# Editing a minibinder against a Proteus ShlB/FhaC/HecB family protein

The target was a ShlB/FhaC/HecB family hemolysin secretion/activation protein from Proteus.

Target sequence: MGCLFFGASPDYIAENSPRSHYRKLSLNIHYQYLFPYSVSYITSFYGQYTSDNLYSVEKITIDGLNAVRGAKQNKLSANRGLYWRNEINTPWINSFLGQWRFITAVDYGVIYSDQYETKQQSLLAGAMGLSFYRSPFSSQLLINKPFIYPKWLNANQWSLSWSISFAL

Starting binder sequence: GQLFTLFIQIDPDGNPQYAQFQRQTFDDNGNLISPAFEAEVGPDADDDEVAAARAEFERFYRRYRRFFPRNFRFRFFRFRRR

Predicted starting complex, target first:
Amino acid sequence: MGCLFFGASPDYIAENSPRSHYRKLSLNIHYQYLFPYSVSYITSFYGQYTSDNLYSVEKITIDGLNAVRGAKQNKLSANRGLYWRNEINTPWINSFLGQWRFITAVDYGVIYSDQYETKQQSLLAGAMGLSFYRSPFSSQLLINKPFIYPKWLNANQWSLSWSISFAL
Amino acid sequence: GQLFTLFIQIDPDGNPQYAQFQRQTFDDNGNLISPAFEAEVGPDADDDEVAAARAEFERFYRRYRRFFPRNFRFRFFRFRRR
């Protein structure tokens, strides 16, 4: 069991896809580091490699919700690629309305060419905003800016992302 | 328990680029029992897909209205693409 502590920089935890070792190899890493004053750094990485041509559902998508934030949903998918998410969060600050915290993030993703007509394409985007919590609600508001993106994507503009969640 | 999430992303002109409504169910240990259903609308969605997603959100909103602030009103965008 990997145990993550304050001030530690642990190595990744590798895993293979249990569905088919013949079709793809994947790597997931998730790590949280707590700085002084309870500022947290959260990083996560997903990488995927195969020599096969996968069904769409099994391809890596770097412009999805769990990948590079703020990218257009233009289906940047491939058999091979990776994405790397990084965020820094302030501690939760209590207020009369509930708890809130500030978040900043930088995310990177790349899909690689292969013999099945995929071209190498990459994304780099930044995000910043606020998270709010007041039981049973949570919400997050982010402003996002892509810095590196495929030319055809026409994504040189910022975007606003809003989510709201209800726990029952 | 259950967690419901609505996500919306918009461009600077106020046009929606993406929206998702998701229901996630967790066991008593906090493990995700994959979402029971979700509605998802991207920039390539046609008008029927957008209408279906709006209807799902409106059903959710009506069923769980008491968890929203009294004066909260949500106007669901019509997604536009060229």
């Amino acid at each position: 069991m990997g145990c993550l502590f304050f001030g530690a920089s642990p190595d990744y935890i590798a895993e293979n896809s249990p569905r088919s070792h013949y079709r793809k190899l994947s790597l997931n890493i998730h790590y949280q580091y707590l700085f002084p004053y309870s500022v947290s750094y959260i990083t996560s990485f997903y990488g995927q490699y195969t020599s096969d041509n996968l069904y769409s559902v099994e391809k890596i998508t770097i412009d999805g919700l769990n990948a590079v934030r703020g990218a257009k949903q233009n289906k940047l998918s491939a058999n091979r690629g990776l994405y790397w998410r990084n965020e820094i969060n302030t501690p939760w600050i209590n207020s009369f309305l509930g708890q809130w915290r500030f978040i900043t993030a930088v995310d990177y993703g790349v899909i690689y060419s292969d013999q099945y007509e995929t071209k190498q394409q990459s994304l780099l985007a930044g995000a910043m905003g606020l998270s709010f919590y007041r039981s049973p609600f949570s919400s997050q508001l982010l402003i996002n800016k892509p810095f590196i993106y495929p030319k055809w994507l026409n994504a040189n503009q910022w975007s606003l992302s809003w989510s709201i969640s209800f726990a029952l | 328990g259950q967690l419901f999430t609505l996500f919306i992303q918009i461009d600077p002109d106020g046009n929606p680029q993406y929206a998702q409504f998701q229901r996630q169910t967790f066991d008593d240990n906090g493990n995700l029992i994959s979402p029971a259903f979700e509605a998802e609308v991207g920039p390539d969605a046609d008008d029927d897909e957008v209408a279906a997603a709006r209807a799902e959100f409106e059903r959710f909103y009506r069923r769980y209205r008491r968890f929203f602030p009294r004066n909260f009103r949500f106007r669901f965008f019509r997604f536009r693409r060229r």

All structures and outcomes here were computed, with each effect judged by comparing predicted interfaces, and none was measured.

## Trial 1: Ile8 to Leu

Ile8, in the binder's first strand, hydrogen-bonded backbone to backbone with target Trp162 and rested its side chain against that residue. With leucine there, the design ranked about level with the start, which remained the best design so far. The backbone bond survived while the side-chain contact disappeared, suggesting that this packing was dispensable.

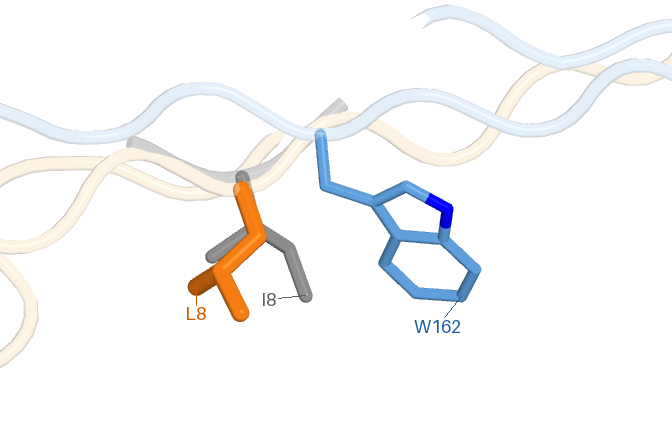
Ile8 to Leu beside target Trp162, with the old side chain gray, the new one orange and target residues blue. The close-ups each come from a single predicted structure, whose polar contacts are dashed; the text counts only contacts that most of the models share.

## Trial 2: Thr25 to Asp

Thr25, in the binder's second strand, had no lasting contact with the target. Aspartate left the modelled interface essentially unchanged and was not kept. The new charge likewise found no target partner.

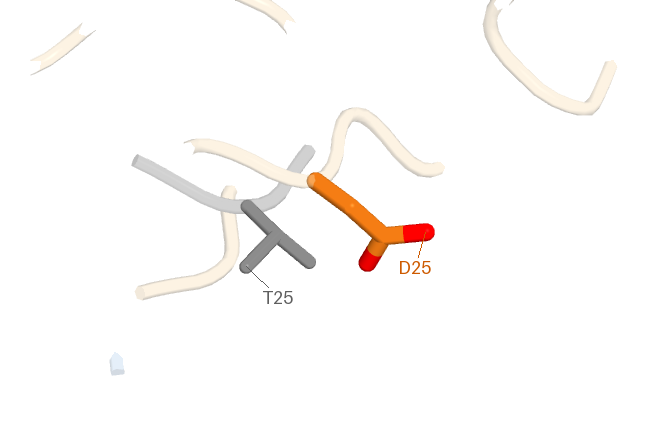
Thr25 to Asp, with no target residue near enough to draw.

## Trial 3: Phe4 to Gly, Thr5 to Ala and Phe68 to Val

In the binder's first strand, Phe4 paired its backbone with target Phe166 and lay against Leu168, while Thr5 hydrogen-bonded to target Ser165. Binder Phe68, in a loop, only grazed target Phe137. The variant ranked far lower, and the complex could not be modelled reliably. Flexible glycine may have loosened the strand, and alanine lacks threonine's hydroxyl, but no single edit could be blamed.

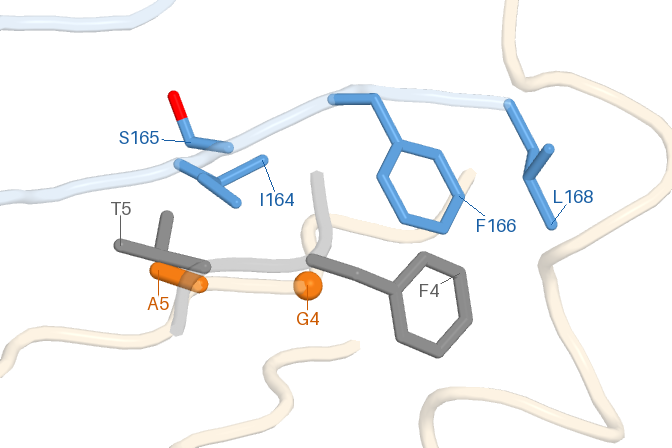
Phe4 to Gly and Thr5 to Ala, with target Ile164, Ser165, Phe166 and Leu168.

## Trial 4: Phe67 to Met

Phe67, on the binder's helix, leaned against target Phe137 and Phe166. Methionine gave a comparable predicted binder and was not adopted. It touched target Pro136, Phe166 and Leu168, so a flexible nonpolar chain could apparently stand in for the ring.

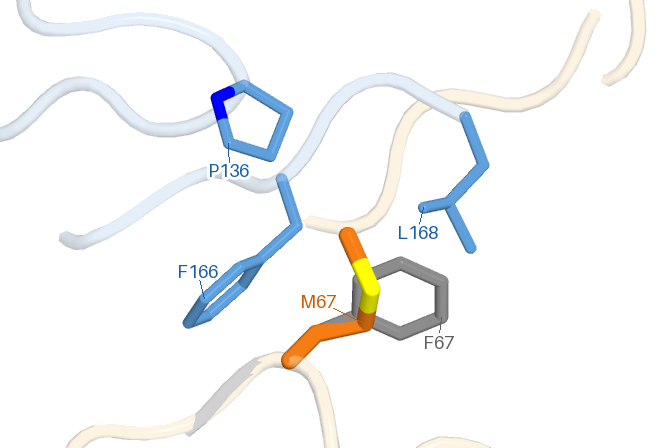
Phe67 to Met near target Pro136, Phe166 and Leu168, with the old binder overlaid on the new pose.

## Trial 5: Leu6 to Lys

Binder Leu6 met target Ile164 through both backbone hydrogen bonding and side-chain packing. The modelled interface deteriorated with lysine. The backbone bond held but the packing was lost, and a charged side chain probably suited these nonpolar surroundings poorly.

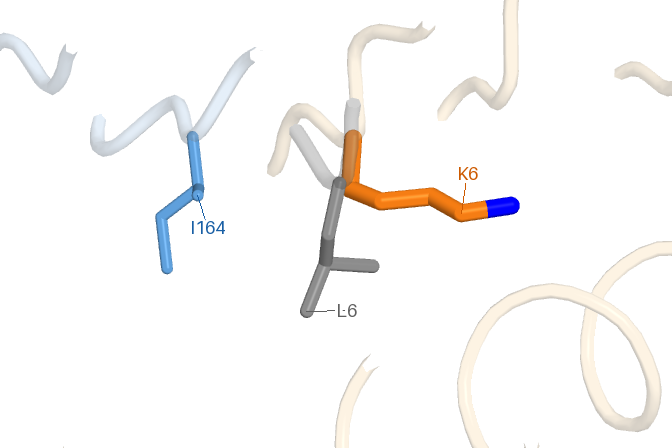
Leu6 to Lys beside target Ile164.

## Trial 6: Leu6 to Asp, Gln9 to Arg and Ile10 to Asp

All these edits fell in the binder's first strand. Leu6 paired with target Ile164, and Ile10 with the backbone of target Leu160. Gln9 touched target Gly70 and Ser159 and hydrogen-bonded to Ser161 and the Gly70 backbone. The result was a far poorer predicted binder, with no dependable placement on the target. Charge at position 6 was a plausible cause, given the lysine result, but the edits' effects could not be separated.

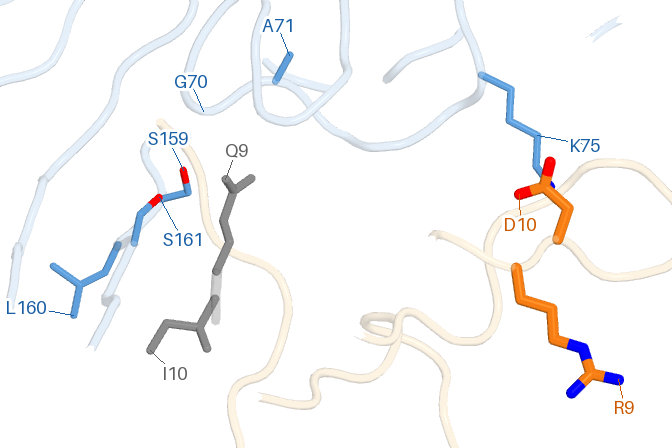
Gln9 to Arg and Ile10 to Asp, overlaid on the earlier pose near target Gly70, Lys75, Ser159, Leu160 and Ser161.

## Trial 7: Phe7 to Tyr

Phe7, in the binder's first strand, sat against target Leu65, Ser161 and Ser163. Tyrosine scored about the same and was not retained. It preserved those contacts and reached target Lys72, while binder Gln9 exchanged its hydrogen bond to Ser161 for simple contact. The site seemed to accept either ring.

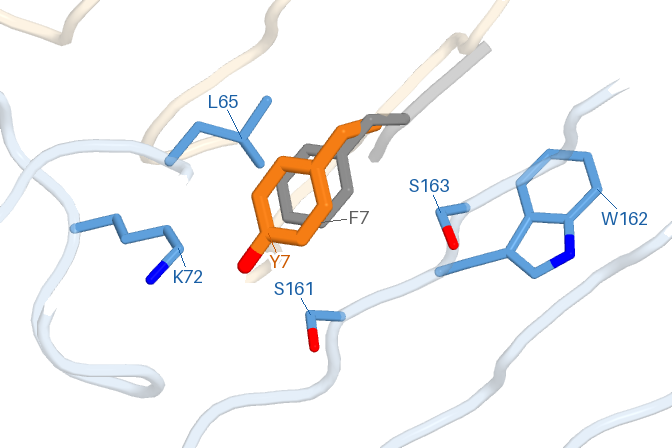
Phe7 to Tyr among target Leu65, Lys72, Ser161, Trp162 and Ser163.

## Trial 8: Leu6 to Phe

This edit put an aromatic ring where binder Leu6 lay against target Ile164. The ranking hardly moved, so leucine stayed. Phenylalanine kept both the backbone bond and the packing, consistent with a preference for nonpolar bulk over any exact shape.

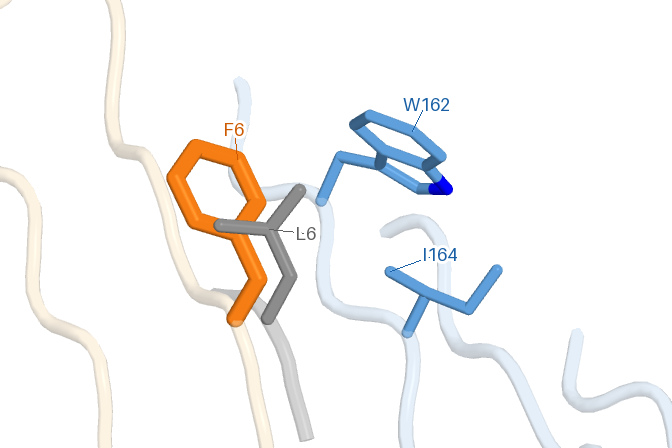
Leu6 to Phe near target Trp162 and Ile164.

## Trial 9: Phe72 to Trp

Phe72, in a binder loop, did not consistently touch the target. Tryptophan was predicted to leave binding much as it was, and the edit was dropped. The larger ring made no persistent target contact either.

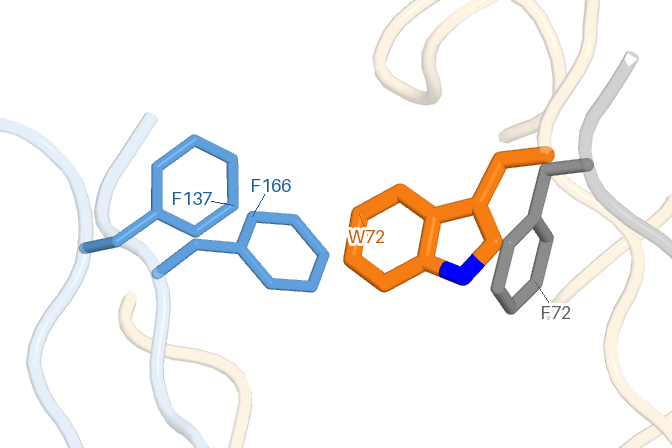
Phe72 to Trp with target Phe137 and Phe166, the old binder overlaid on the new pose.

## Trial 10: Gln9 to Glu

Binder Gln9 contacted target Gly70, Ser159 and Ser161. Glutamate proved neutral by the score and was not carried forward. It still hydrogen-bonded to Ser161, but its hydrogen bond to the target backbone moved from Gly70 to Lys72. Binder Asp11 and Pro12 gained contact with target Asn156, and Pro12 left target Gln157. These exchanges apparently balanced out.

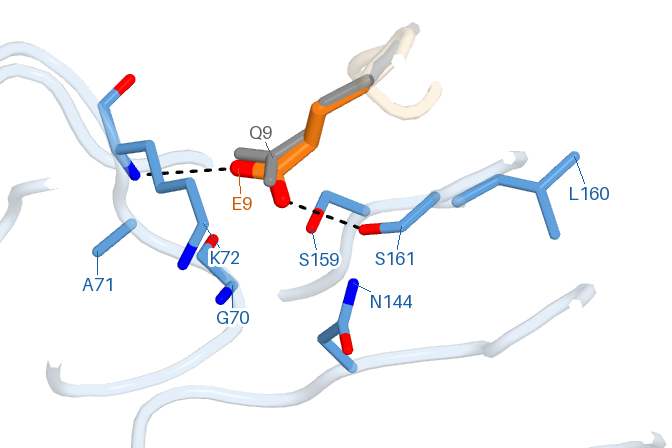
Gln9 to Glu near target Gly70, Lys72, Ser159 and Ser161.

## Trial 11: Phe67 to Trp

Binder Phe67, which touched target Phe137 and Phe166, was enlarged. The variant tied with the best design so far and did not replace it. Tryptophan lay against target Phe166 and Leu168. Every residue tried here was hydrophobic and reached Phe166, which may explain their similar results.

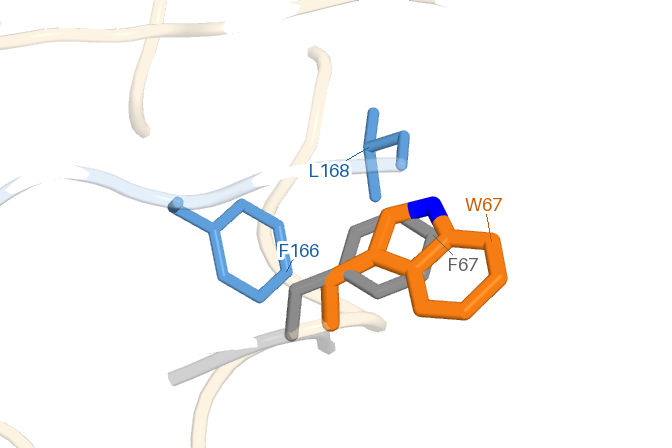
Phe67 to Trp beside target Phe166 and Leu168, with the old binder overlaid on the new pose.

## Trial 12: Gln2 to Met

Gln2, near the start of the binder's first strand, paired its backbone with target Leu168. The modelled interface was no better or worse with methionine, so glutamine remained. The pairing persisted, as might be expected of a backbone interaction, and an added contact between binder Phe4 and target Phe166 brought no evident benefit.

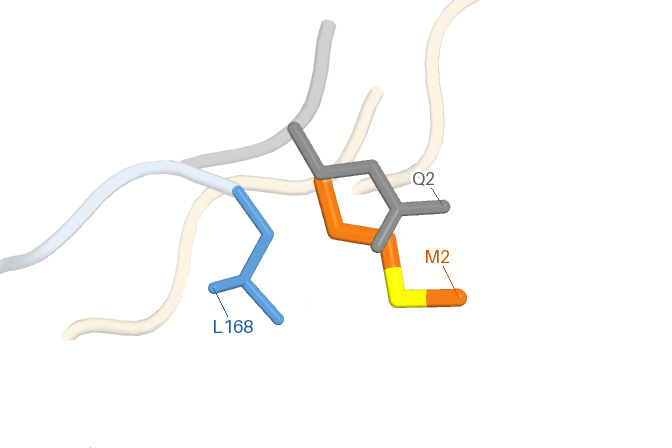
Gln2 to Met beside target Leu168.

## Trial 13: Phe4 to Asp

Binder Phe4 hydrogen-bonded to the backbone of target Phe166, with its ring against Leu168. Aspartate was predicted to improve binding, and this variant became the best design so far.

Asp4 kept only the backbone bond, and binder Gln2 now rested on Leu168. Binder Leu6, Phe7 and Ile8 lost side-chain contact with target Ile164, Ser163 and Trp162, respectively. These contacts did not explain the gain, though they showed that the model did not need a ring at position 4.

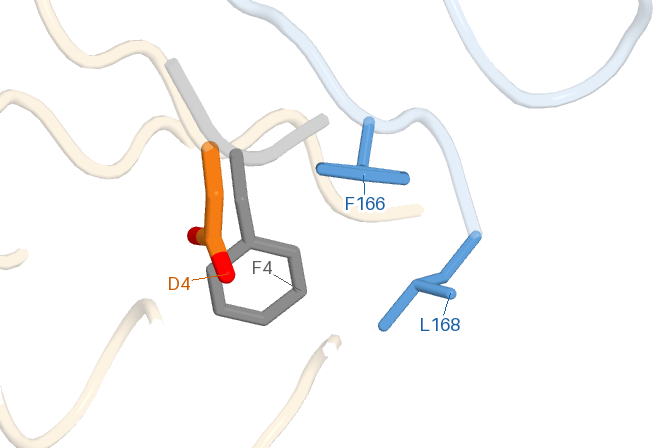
Phe4 to Asp near target Phe166 and Leu168.

## Trial 14: Pro16 to Ile, Gln24 to Phe and Asn71 to Phe

Pro16 and Asn71 lay in binder loops and Gln24 in its second strand, none in regular contact with the target. The variant was superior by the score to the Asp4 design and became the best design so far.

The new side chains did not engage the target either. However, binder Phe77 came to rest on target Trp162, while binder Gln2 lost its packing against Leu168. The edits may have acted through the binder's own fold, and none could be credited alone.

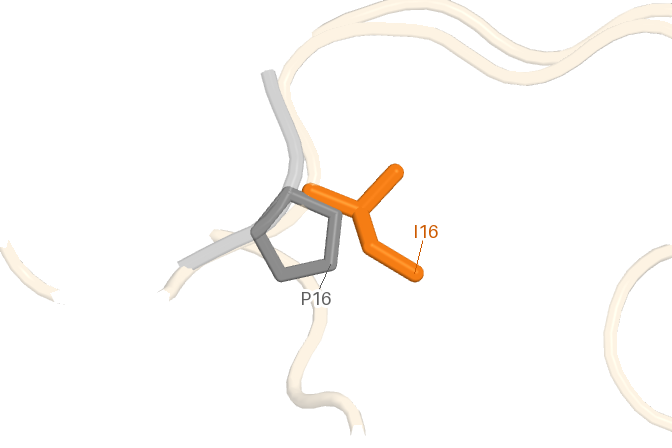
Pro16 to Ile, with no target residue within drawing range.

## Trial 15: Leu6 to Ala

In the best design so far, binder Leu6 met target Ile164 only through the backbone. Alanine ranked lower and was discarded. That pairing remained, but binder Thr5 lost its hydrogen bond to target Ser165. Taken with the lysine and phenylalanine results, this suggested that a large hydrophobic side chain helped position the strand even without packing directly on the target.

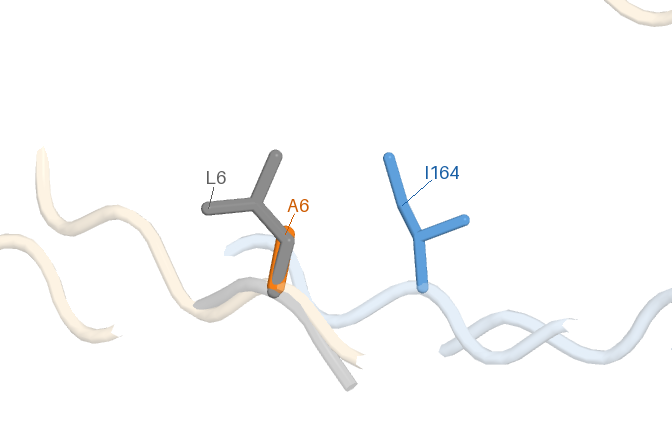
Leu6 to Ala beside target Ile164.

## Trial 16: Phe60 to Gly

Phe60, on the binder's helix, pressed against target Ile164 and Phe166. With glycine, the modelled interface deteriorated sharply, so phenylalanine stayed. Position 60 no longer reached the target, and binder Phe77 lost contact with target Trp162. Removing the ring probably left a gap in the hydrophobic cluster, and glycine may also have weakened the helix.

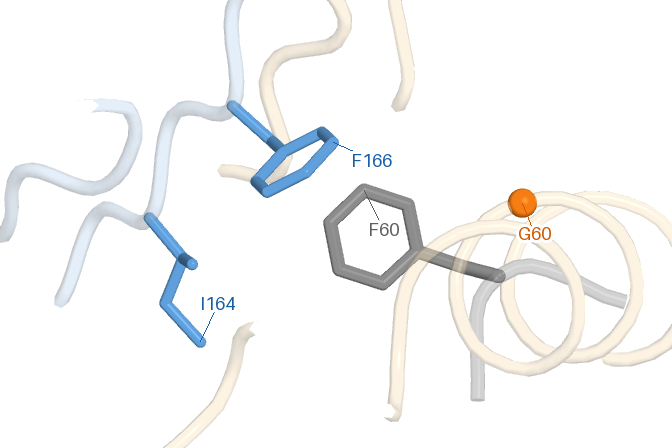
Phe60 to Gly near target Ile164 and Phe166.

## Trial 17: Thr25 to Asp

The edit from trial 2 was now made in the design from trial 14, where binder Thr25 still had no stable target contact. This time it gave a better predicted binder and was kept. Asp25 also stayed clear of the target, so contacts offered no explanation. The differing outcomes could reflect the changed sequence background or variability in the prediction.

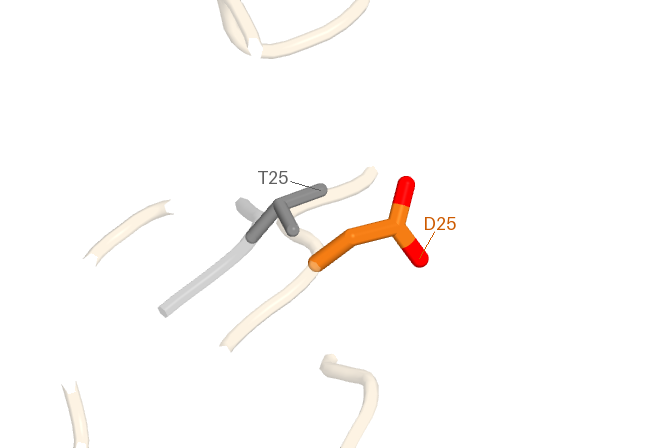
Thr25 to Asp in the later design, with no target residue close enough to show.

## The final design and what the target favors

The design from trial 17 was the best overall, ranking far above the start with a confidently predicted interface. It carried Phe4 to Asp, Pro16 to Ile, Gln24 to Phe, Thr25 to Asp and Asn71 to Phe.

Final binder sequence: GQLDTLFIQIDPDGNIQYAQFQRFDFDDNGNLISPAFEAEVGPDADDDEVAAARAEFERFYRRYRRFFPRFFRFRFFRFRRR

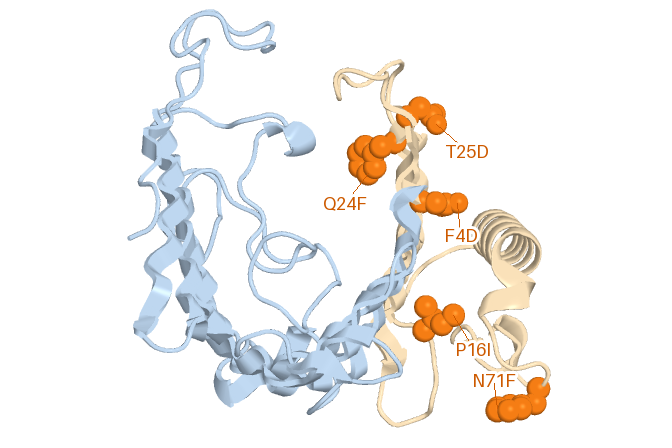
The final complex, with the target pale blue, the binder pale orange and side chains that differ from the start as orange spheres.

The predictions favored a binder that paired with the target's last strand. Binder positions 2, 4, 6, 8 and 10 hydrogen-bonded through their backbones to target Leu168, Phe166, Ile164, Trp162 and Leu160, respectively. Position 6 preferred a large hydrophobic side chain, whereas aspartate beat phenylalanine at position 4. Either phenylalanine or tyrosine suited position 7, beside target Leu65, and either glutamine or glutamate suited position 9, near target Gly70.

Aromatic binder side chains covered the strand's hydrophobic face. Phe60 lay on target Ile164 and Phe166, and position 67 accepted phenylalanine, methionine or tryptophan. Binder Tyr64, Phe68, Phe72, Phe74 and Phe77 completed this cover, although their individual contributions were not established. The same uncertainty applied to the hydrogen bond from binder Thr5 to target Ser165 and the salt bridge from binder Asp44 to target Lys75.

The predictions disfavored lysine or alanine at position 6, glycine at position 60, and the combined edits that put glycine and alanine, or several charges, into the pairing strand.